The target is a DUF4286 family protein from Actinomycetes, possibly a single domain of it: MVDMFTYTVIADFADDQAREDYLTWMRDGHTAKVIELGAAVSGQVARLDDGRVESRYIFPDRATFTAYESGPAIELRAEGARFTVAGKVTLTRHTGEIVFDG

The starting binder is a nanobody (VHH), numbered sequentially along its chain: EVQLVESGGGLVQPGGSLRLSCAASGRTDSIILEAWFRQAPGQEREFVAGIFLKSGGTLYADSVRGRFTNSRDNSKNTLYLQMNSLRAEDTAVYYCAALAPRYLGGGYTEMYVDYWGQGTLVTVSS

The two are predicted to dock like this:
Amino acid sequence: MVDMFTYTVIADFADDQAREDYLTWMRDGHTAKVIELGAAVSGQVARLDDGRVESRYIFPDRATFTAYESGPAIELRAEGARFTVAGKVTLTRHTGEIVFDG
Amino acid sequence: EVQLVESGGGLVQPGGSLRLSCAASGRTDSIILEAWFRQAPGQEREFVAGIFLKSGGTLYADSVRGRFTNSRDNSKNTLYLQMNSLRAEDTAVYYCAALAPRYLGGGYTEMYVDYWGQGTLVTVSS
């Protein structure tokens, strides 16, 4: 039985330059910080066919994600505010319990 | 409630310097990051510089790194932006912003600008 927890961020962009800047920031350290500081099992970033970017993290359980959410996530999201506050990047976040492996 | 009041804008020649101030009043204990944004005519607001209130760590946009210094005087509750080596493309209205987490449904938080200042105009022109 899989009791792990998924955390997904979908980013939409005002233009192609915003997407490039966001992906560079993600590649140059942000994704790694989420995994390390959040104790995530894994993370991956995908460019969706419609031009959006999906960042998907797997956490060992909800409690581990909750600790990340109330701790390290605060400053990490503040670092990312430079993309979101000006409207260049719009983020949607999703969380959920992993109920089975296919 | 927090009020943010910017000052220090003006007309300056390329290569010149200005120092912007943002005086905060009210309770700031929930604020995580104080930042400067700017908006040139016909463009969206863009991030310029930020400072984390707890650690003092700083963030800079690539376009201003090395030229601008963000700092804070905690005793005066005032954020500063020292702008050196100014260029025509730095012309904009500069806004002070205070960012705090908000708890959303579903058990997670987002970082929002809770408070904006009114803005101060910086014009860099020959």

Nothing was tested at the bench; all structures and effects on binding are a model's predictions.

## Design 1: T109F

The binder's T109, in CDR3, made backbone hydrogen bonds to target E69 and R77 and a further hydrogen bond to R77. With phenylalanine there, the design outperformed the start in silico and became the running best. F109 kept the backbone bond to R77 and lay against E69, A73, I74 and R77. Covering this helical surface with a large nonpolar group probably outweighed the lost polar contacts.

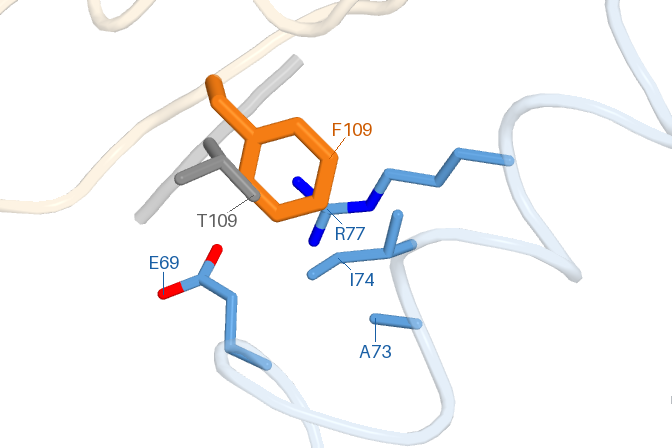
T109F beside target E69, A73, I74 and R77, with the old side chain gray, the new one orange and target residues blue. Dashes in these pictures mark polar contacts in a single prediction; the discussion ignores those that don't recur across predictions.

## Design 2: F109Q

Glutamine replaced the ring that covered target E69, A73, I74 and R77. This design ranked lower than the running best. Q109 made only a backbone hydrogen bond to target R93, and binder M111 lost touch with I74. A polar amide seems a poor cover for this patch.

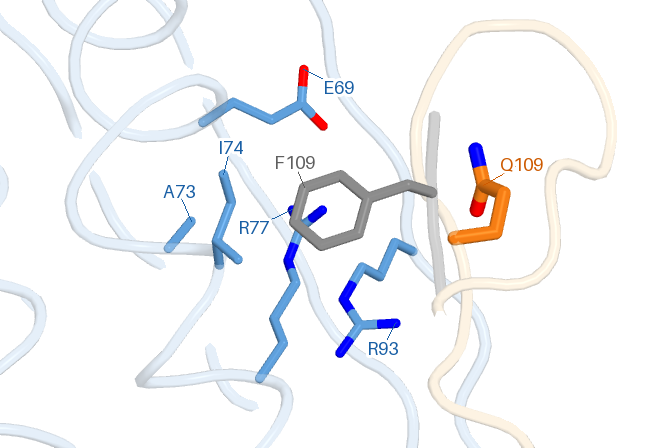
F109Q with target E69, A73, I74, R77 and R93.

## Design 3: Y108L

Y108, also in CDR3, only grazed target E69 and R93. Predicted affinity increased with leucine, and the mutation was kept. L108 settled against target F65, R93 and T95, while binder F109 gained a backbone hydrogen bond to E69. A compact aliphatic side chain likely fits between helix and strand better than tyrosine does.

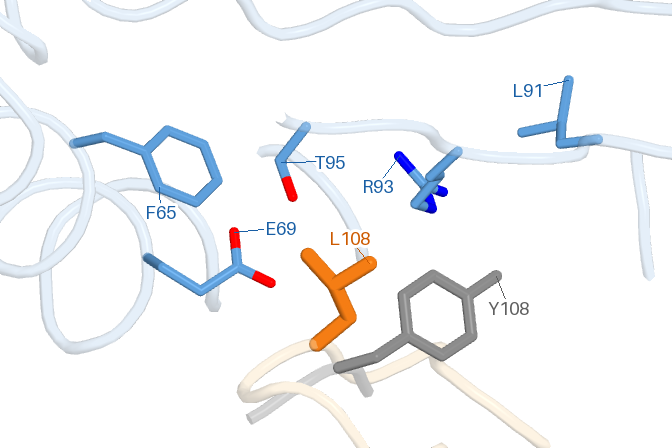
Y108L with target F65, E69, L91, R93 and T95.

## Design 4: F52A

In CDR2, F52 rested on the target helix at E75, A78 and E79. The alanine variant underperformed the running best in silico by a wide margin. The model could no longer place the binder with confidence, suggesting that a methyl group is too little to support this part of the interface.

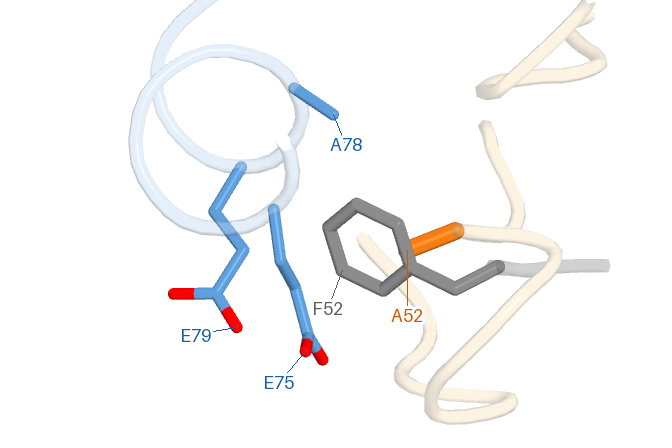
F52A with target E75, A78 and E79.

## Design 5: M111L

M111 in CDR3 reached target I74, A78 and A81. Substituting leucine decreased predicted affinity. L111 touched only A78, so although both side chains are hydrophobic, leucine's shape apparently followed the helix less well.

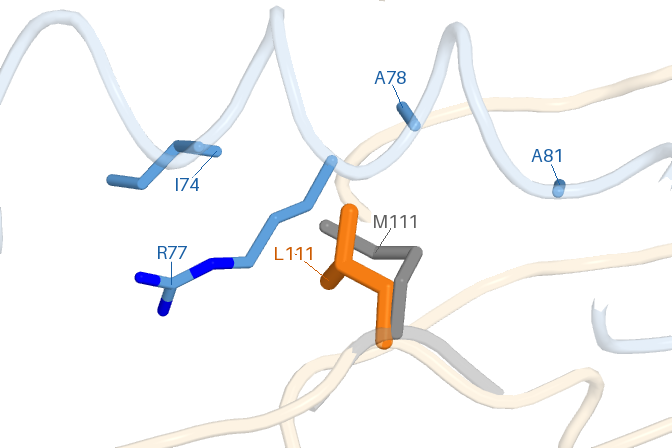
M111L with target I74, R77, A78 and A81.

## Design 6: F52S, L108F and F109K

Three binder residues changed together: F52, which lay on target E75, A78 and E79; L108, on F65, R93 and T95; and F109, on E69, A73, I74 and R77. The design ranked far below the running best and had no reliable binding pose. Shrinking residue 52 might have been enough, given F52A, but the three effects cannot be separated.

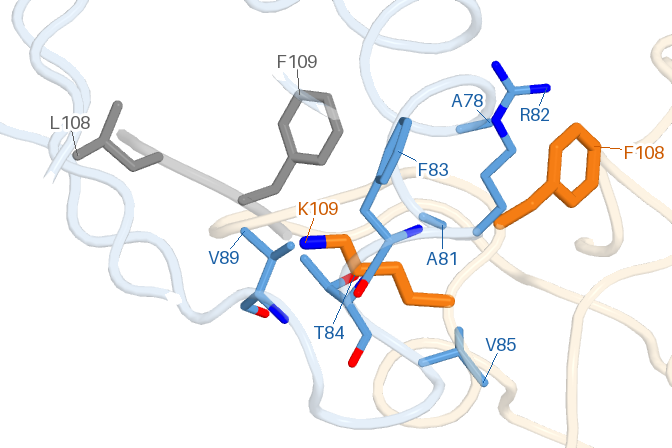
F109K and L108F, with the variant superposed on the earlier design's pose, and target A78, A81, R82, F83, T84, V85 and V89.

## Design 7: L108I

L108, which sat against target F65, R93 and T95, was exchanged for its isomer. Predicted affinity was essentially unchanged, and leucine stayed. I108 touched the same residues, so this site appears to accept either branching pattern.

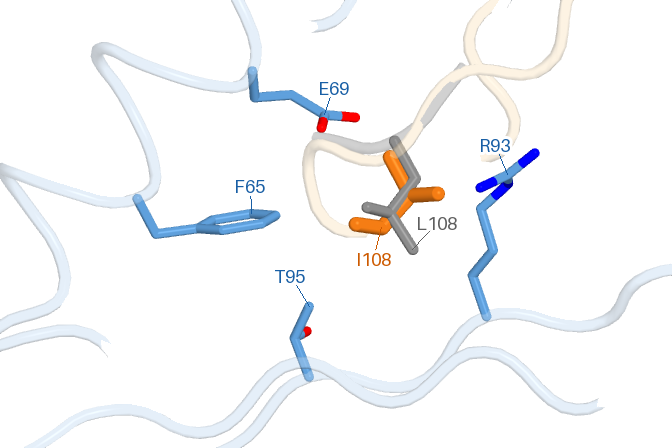
L108I with target F65, E69, R93 and T95.

## Design 8: F52L

Leucine took the place of the F52 ring on target E75, A78 and E79. The result ranked higher and became the running best. L52 kept those contacts, and binder K54 and S55 gained backbone hydrogen bonds to E75, though M111 slipped off I74. Leucine may fill the site while letting CDR2 settle closer to the helix.

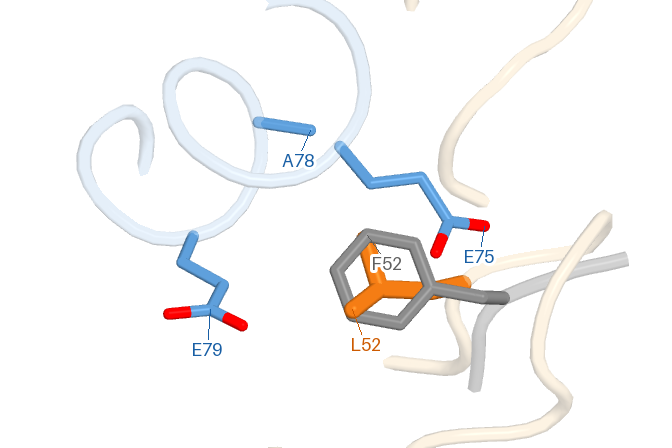
F52L with target E75, A78 and E79.

## Design 9: L33K, L99I and F109E

Before these mutations, L33 in CDR1 touched target A78, L99 in CDR3 brushed A81 and V85, and F109 covered E69, A73, I74 and R77. Predicted affinity decreased sharply, and no dependable pose emerged. Placing charges at two hydrophobic contacts is a plausible cause, although none of the mutations was tested alone.

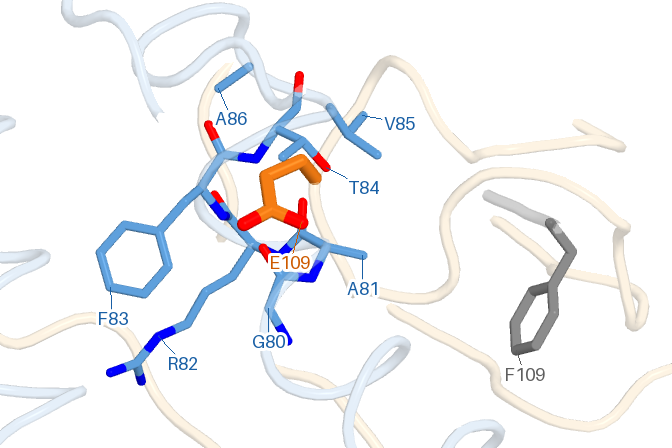
F109E, with the variant superposed on the earlier design's pose, and target G80, A81, R82, F83, T84, V85 and A86.

## Design 10: F109V

Valine was tried in place of F109, which spanned target E69, A73, I74 and R77. It underperformed the running best in silico. V109 retained the backbone hydrogen bonds to E69 and R77, but its packing was confined to E69 and I74. Binder M111 picked up R77, while K54 lost its bond to E75. Valine is nonpolar but probably too short here.

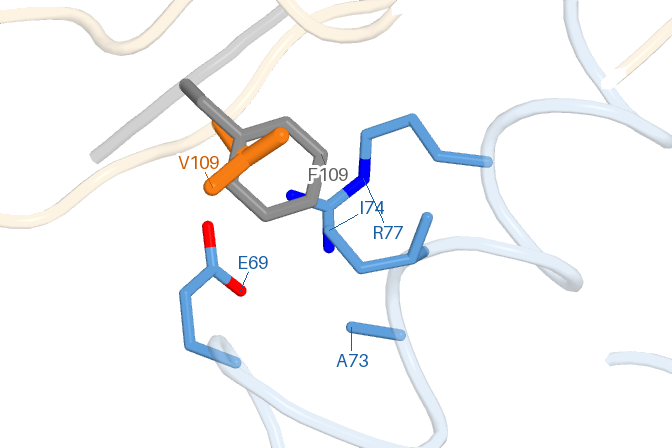
F109V with target E69, A73, I74 and R77.

## Design 11: M111L with L52 present

In the running best, M111 now touched target A78 and A81. Leucine again ranked lower. L111 reached only A78, and in CDR2, L52 lost E79 and K54 lost its bond to E75. The repeated loss of A81 suggests that reaching this residue matters.

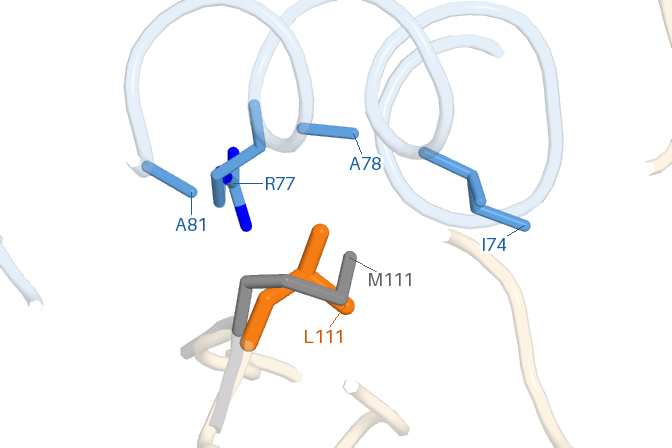
M111L with target I74, R77, A78 and A81.

## Design 12: S55W

S55 in CDR2 held target E75 through a backbone hydrogen bond and an additional hydrogen bond. With tryptophan, predicted affinity decreased. W55 leaned on I74 and E75, but the serine's bonds disappeared, as did the one from binder K54. Extra packing apparently could not replace the polar contacts with this glutamate.

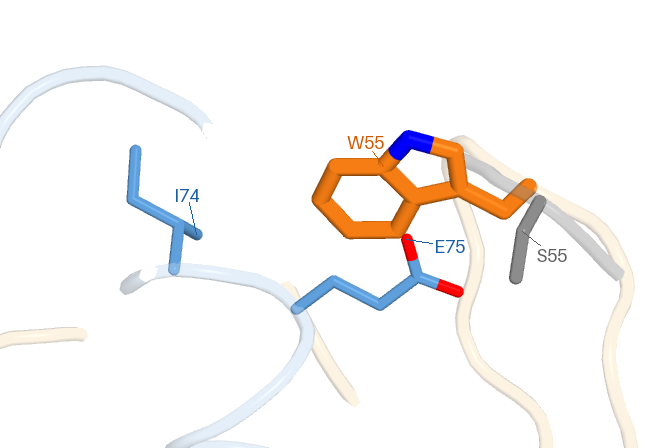
S55W with target I74 and E75.

## Design 13: F109L

Leucine replaced F109 on target E69, A73, I74 and R77. The two designs ranked about level, so phenylalanine remained. L109 packed against E69 and R77 and kept the backbone bonds to both, while binder M111 regained I74. The position seems to need nonpolar bulk, which need not be aromatic.

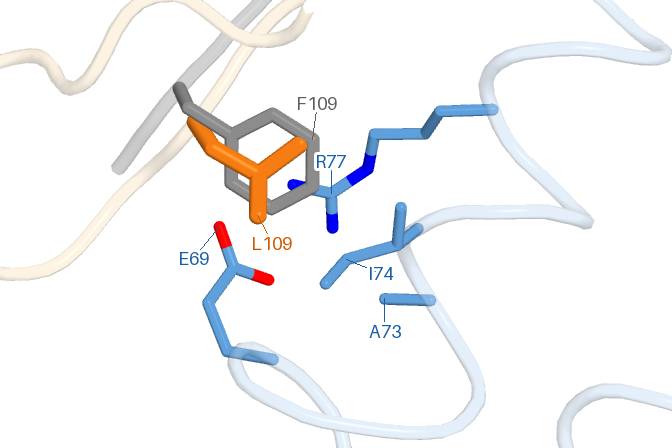
F109L with target E69, A73, I74 and R77.

## Design 14: L53T

L53 in CDR2 had only a glancing contact with target E75. Threonine made no appreciable difference to predicted affinity and was not carried forward. T53 was equally peripheral; elsewhere in the binder, M111 gained I74 and L52 lost E79. This side chain probably contributes little to the interface.

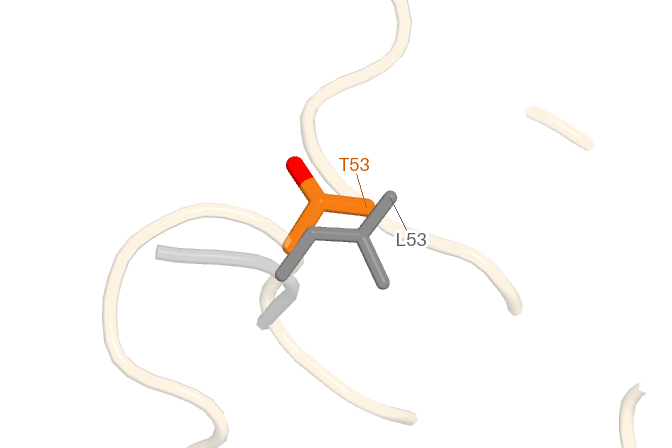
L53T, with no target residue near enough to be drawn.

## Design 15: L52V

L52, lying across target E75, A78 and E79, was shortened to valine. The design ranked much lower than the running best. V52 touched only E75, and binder K54 lost its backbone bond to that residue. Like alanine, valine appears too small to span the site.

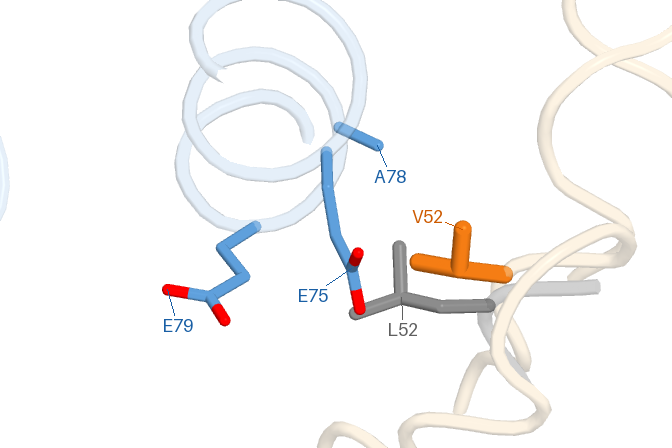
L52V with target E75, A78 and E79.

## Design 16: E34M, L99F and M111I

E34 in CDR1 had no consistent target contact, L99 skimmed target A81 and V85, and M111 rested on A78 and A81. The triple mutant outperformed the running best in silico and replaced it.

M34 still made no consistent contact, but F99 packed against A81 and V85, and I111 against R77, A78 and A81. Binder I32 gained A78, framework F37 gained R82, and framework E44 formed a salt bridge with target K88. Meanwhile, F109 lost its backbone bond to E69 and V113 left V85. Fuller hydrophobic coverage around A81 may explain the gain, but no single mutation can be credited.

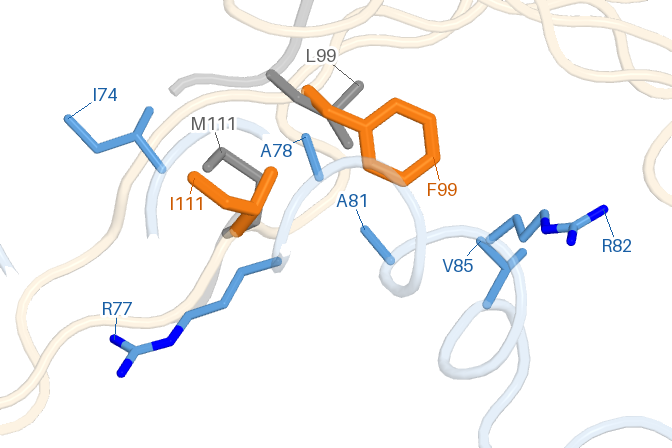
M111I and L99F with target I74, R77, A78, A81, R82 and V85.

## Design 17: D114A

D114 in CDR3 made no lasting contact with the target. Alanine increased predicted affinity, and this design became the running best. A114 made no lasting contact either, while binder F99 lost V85 and E110 lost its salt bridge to target R93. The contacts do not explain the improvement.

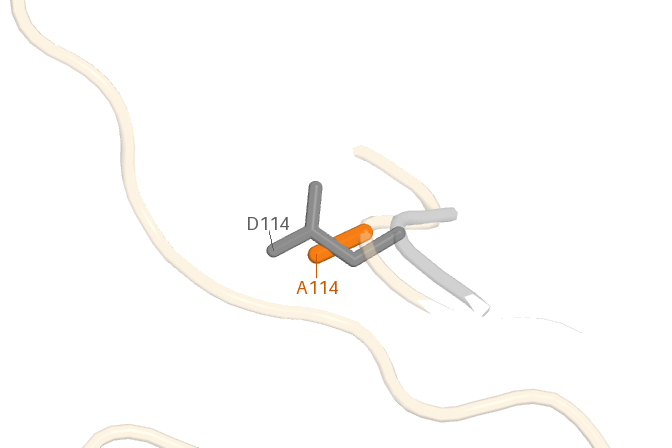
D114A, with no target residue near enough to be drawn.

## Design 18: F109G

Glycine removed the side chain that covered target E69, A73, I74 and R77. The design underperformed in silico relative to the running best. G109 kept only the backbone bond to R77. Binder L108 shifted from R93 toward E69 and A73, F99 traded R82 for V85, and I32 lost A78. That rearrangement apparently could not make up for the missing bulk.

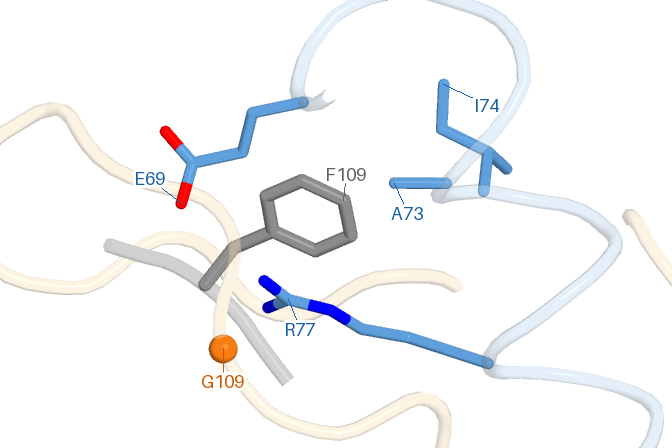
F109G with target E69, A73, I74 and R77.

## Design 19: L52K

L52, by now touching target E75 and E79, became lysine. Predicted affinity decreased steeply. Yet K52 packed against both glutamates and formed salt bridges with them, while binder I32 lost E75 and F99 exchanged R82 for V85. The cost of stripping water from these charges may have exceeded the benefit of pairing them. Acidic neighbors do not necessarily call for a basic side chain.

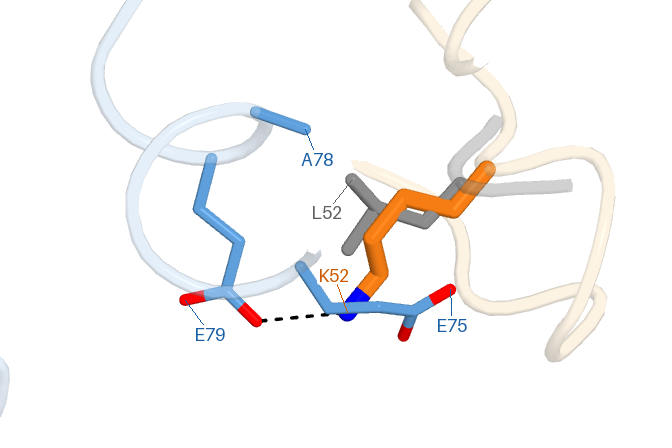
L52K with target E75, A78 and E79.

## The final design

Design 17 was the best overall, carrying E34M, F52L, L99F, Y108L, T109F, M111I and D114A. It ranked far higher than the start, and its interface was predicted with confidence.

Final sequence: EVQLVESGGGLVQPGGSLRLSCAASGRTDSIILMAWFRQAPGQEREFVAGILLKSGGTLYADSVRGRFTNSRDNSKNTLYLQMNSLRAEDTAVYYCAAFAPRYLGGGLFEIYVAYWGQGTLVTVSS

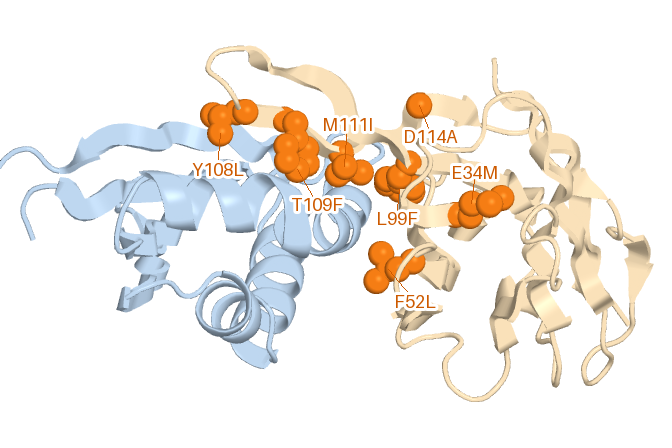
The final complex, with the target pale blue, the binder pale orange and side chains that differ from the start as orange spheres.

## What the predictions favor

The predictions favor hydrophobic coverage of the target's helical surface from E69 to R82, despite its many charged residues. Binder position 52, against target E75 and E79, was especially sensitive: leucine did best, phenylalanine came next, and alanine, valine and lysine were heavily penalized. Position 109, over E69, A73, I74 and R77, favors phenylalanine or leucine over smaller or polar residues. Position 108 favors leucine or isoleucine against target F65 and R93.

Around target A81, the favored design has F99 and I111, which arrived together with M34 and were not tested separately. Leucine at 111 is best avoided. Binder I32, L33 and L59 add packing along the helix, and framework F37, F47 and W116 cover target R82 and V85, though their individual contributions are unknown.

The polar contacts that appear worth preserving are those from binder K54 and S55 to target E75, which argues against tryptophan at 55. Alanine is favored over aspartate at 114, for reasons the contacts leave open. Above all, the predictions advise against shrinking the hydrophobic side chains at 52 and 109 below leucine's size, or trading them for polar or charged ones, even where a salt bridge looks available.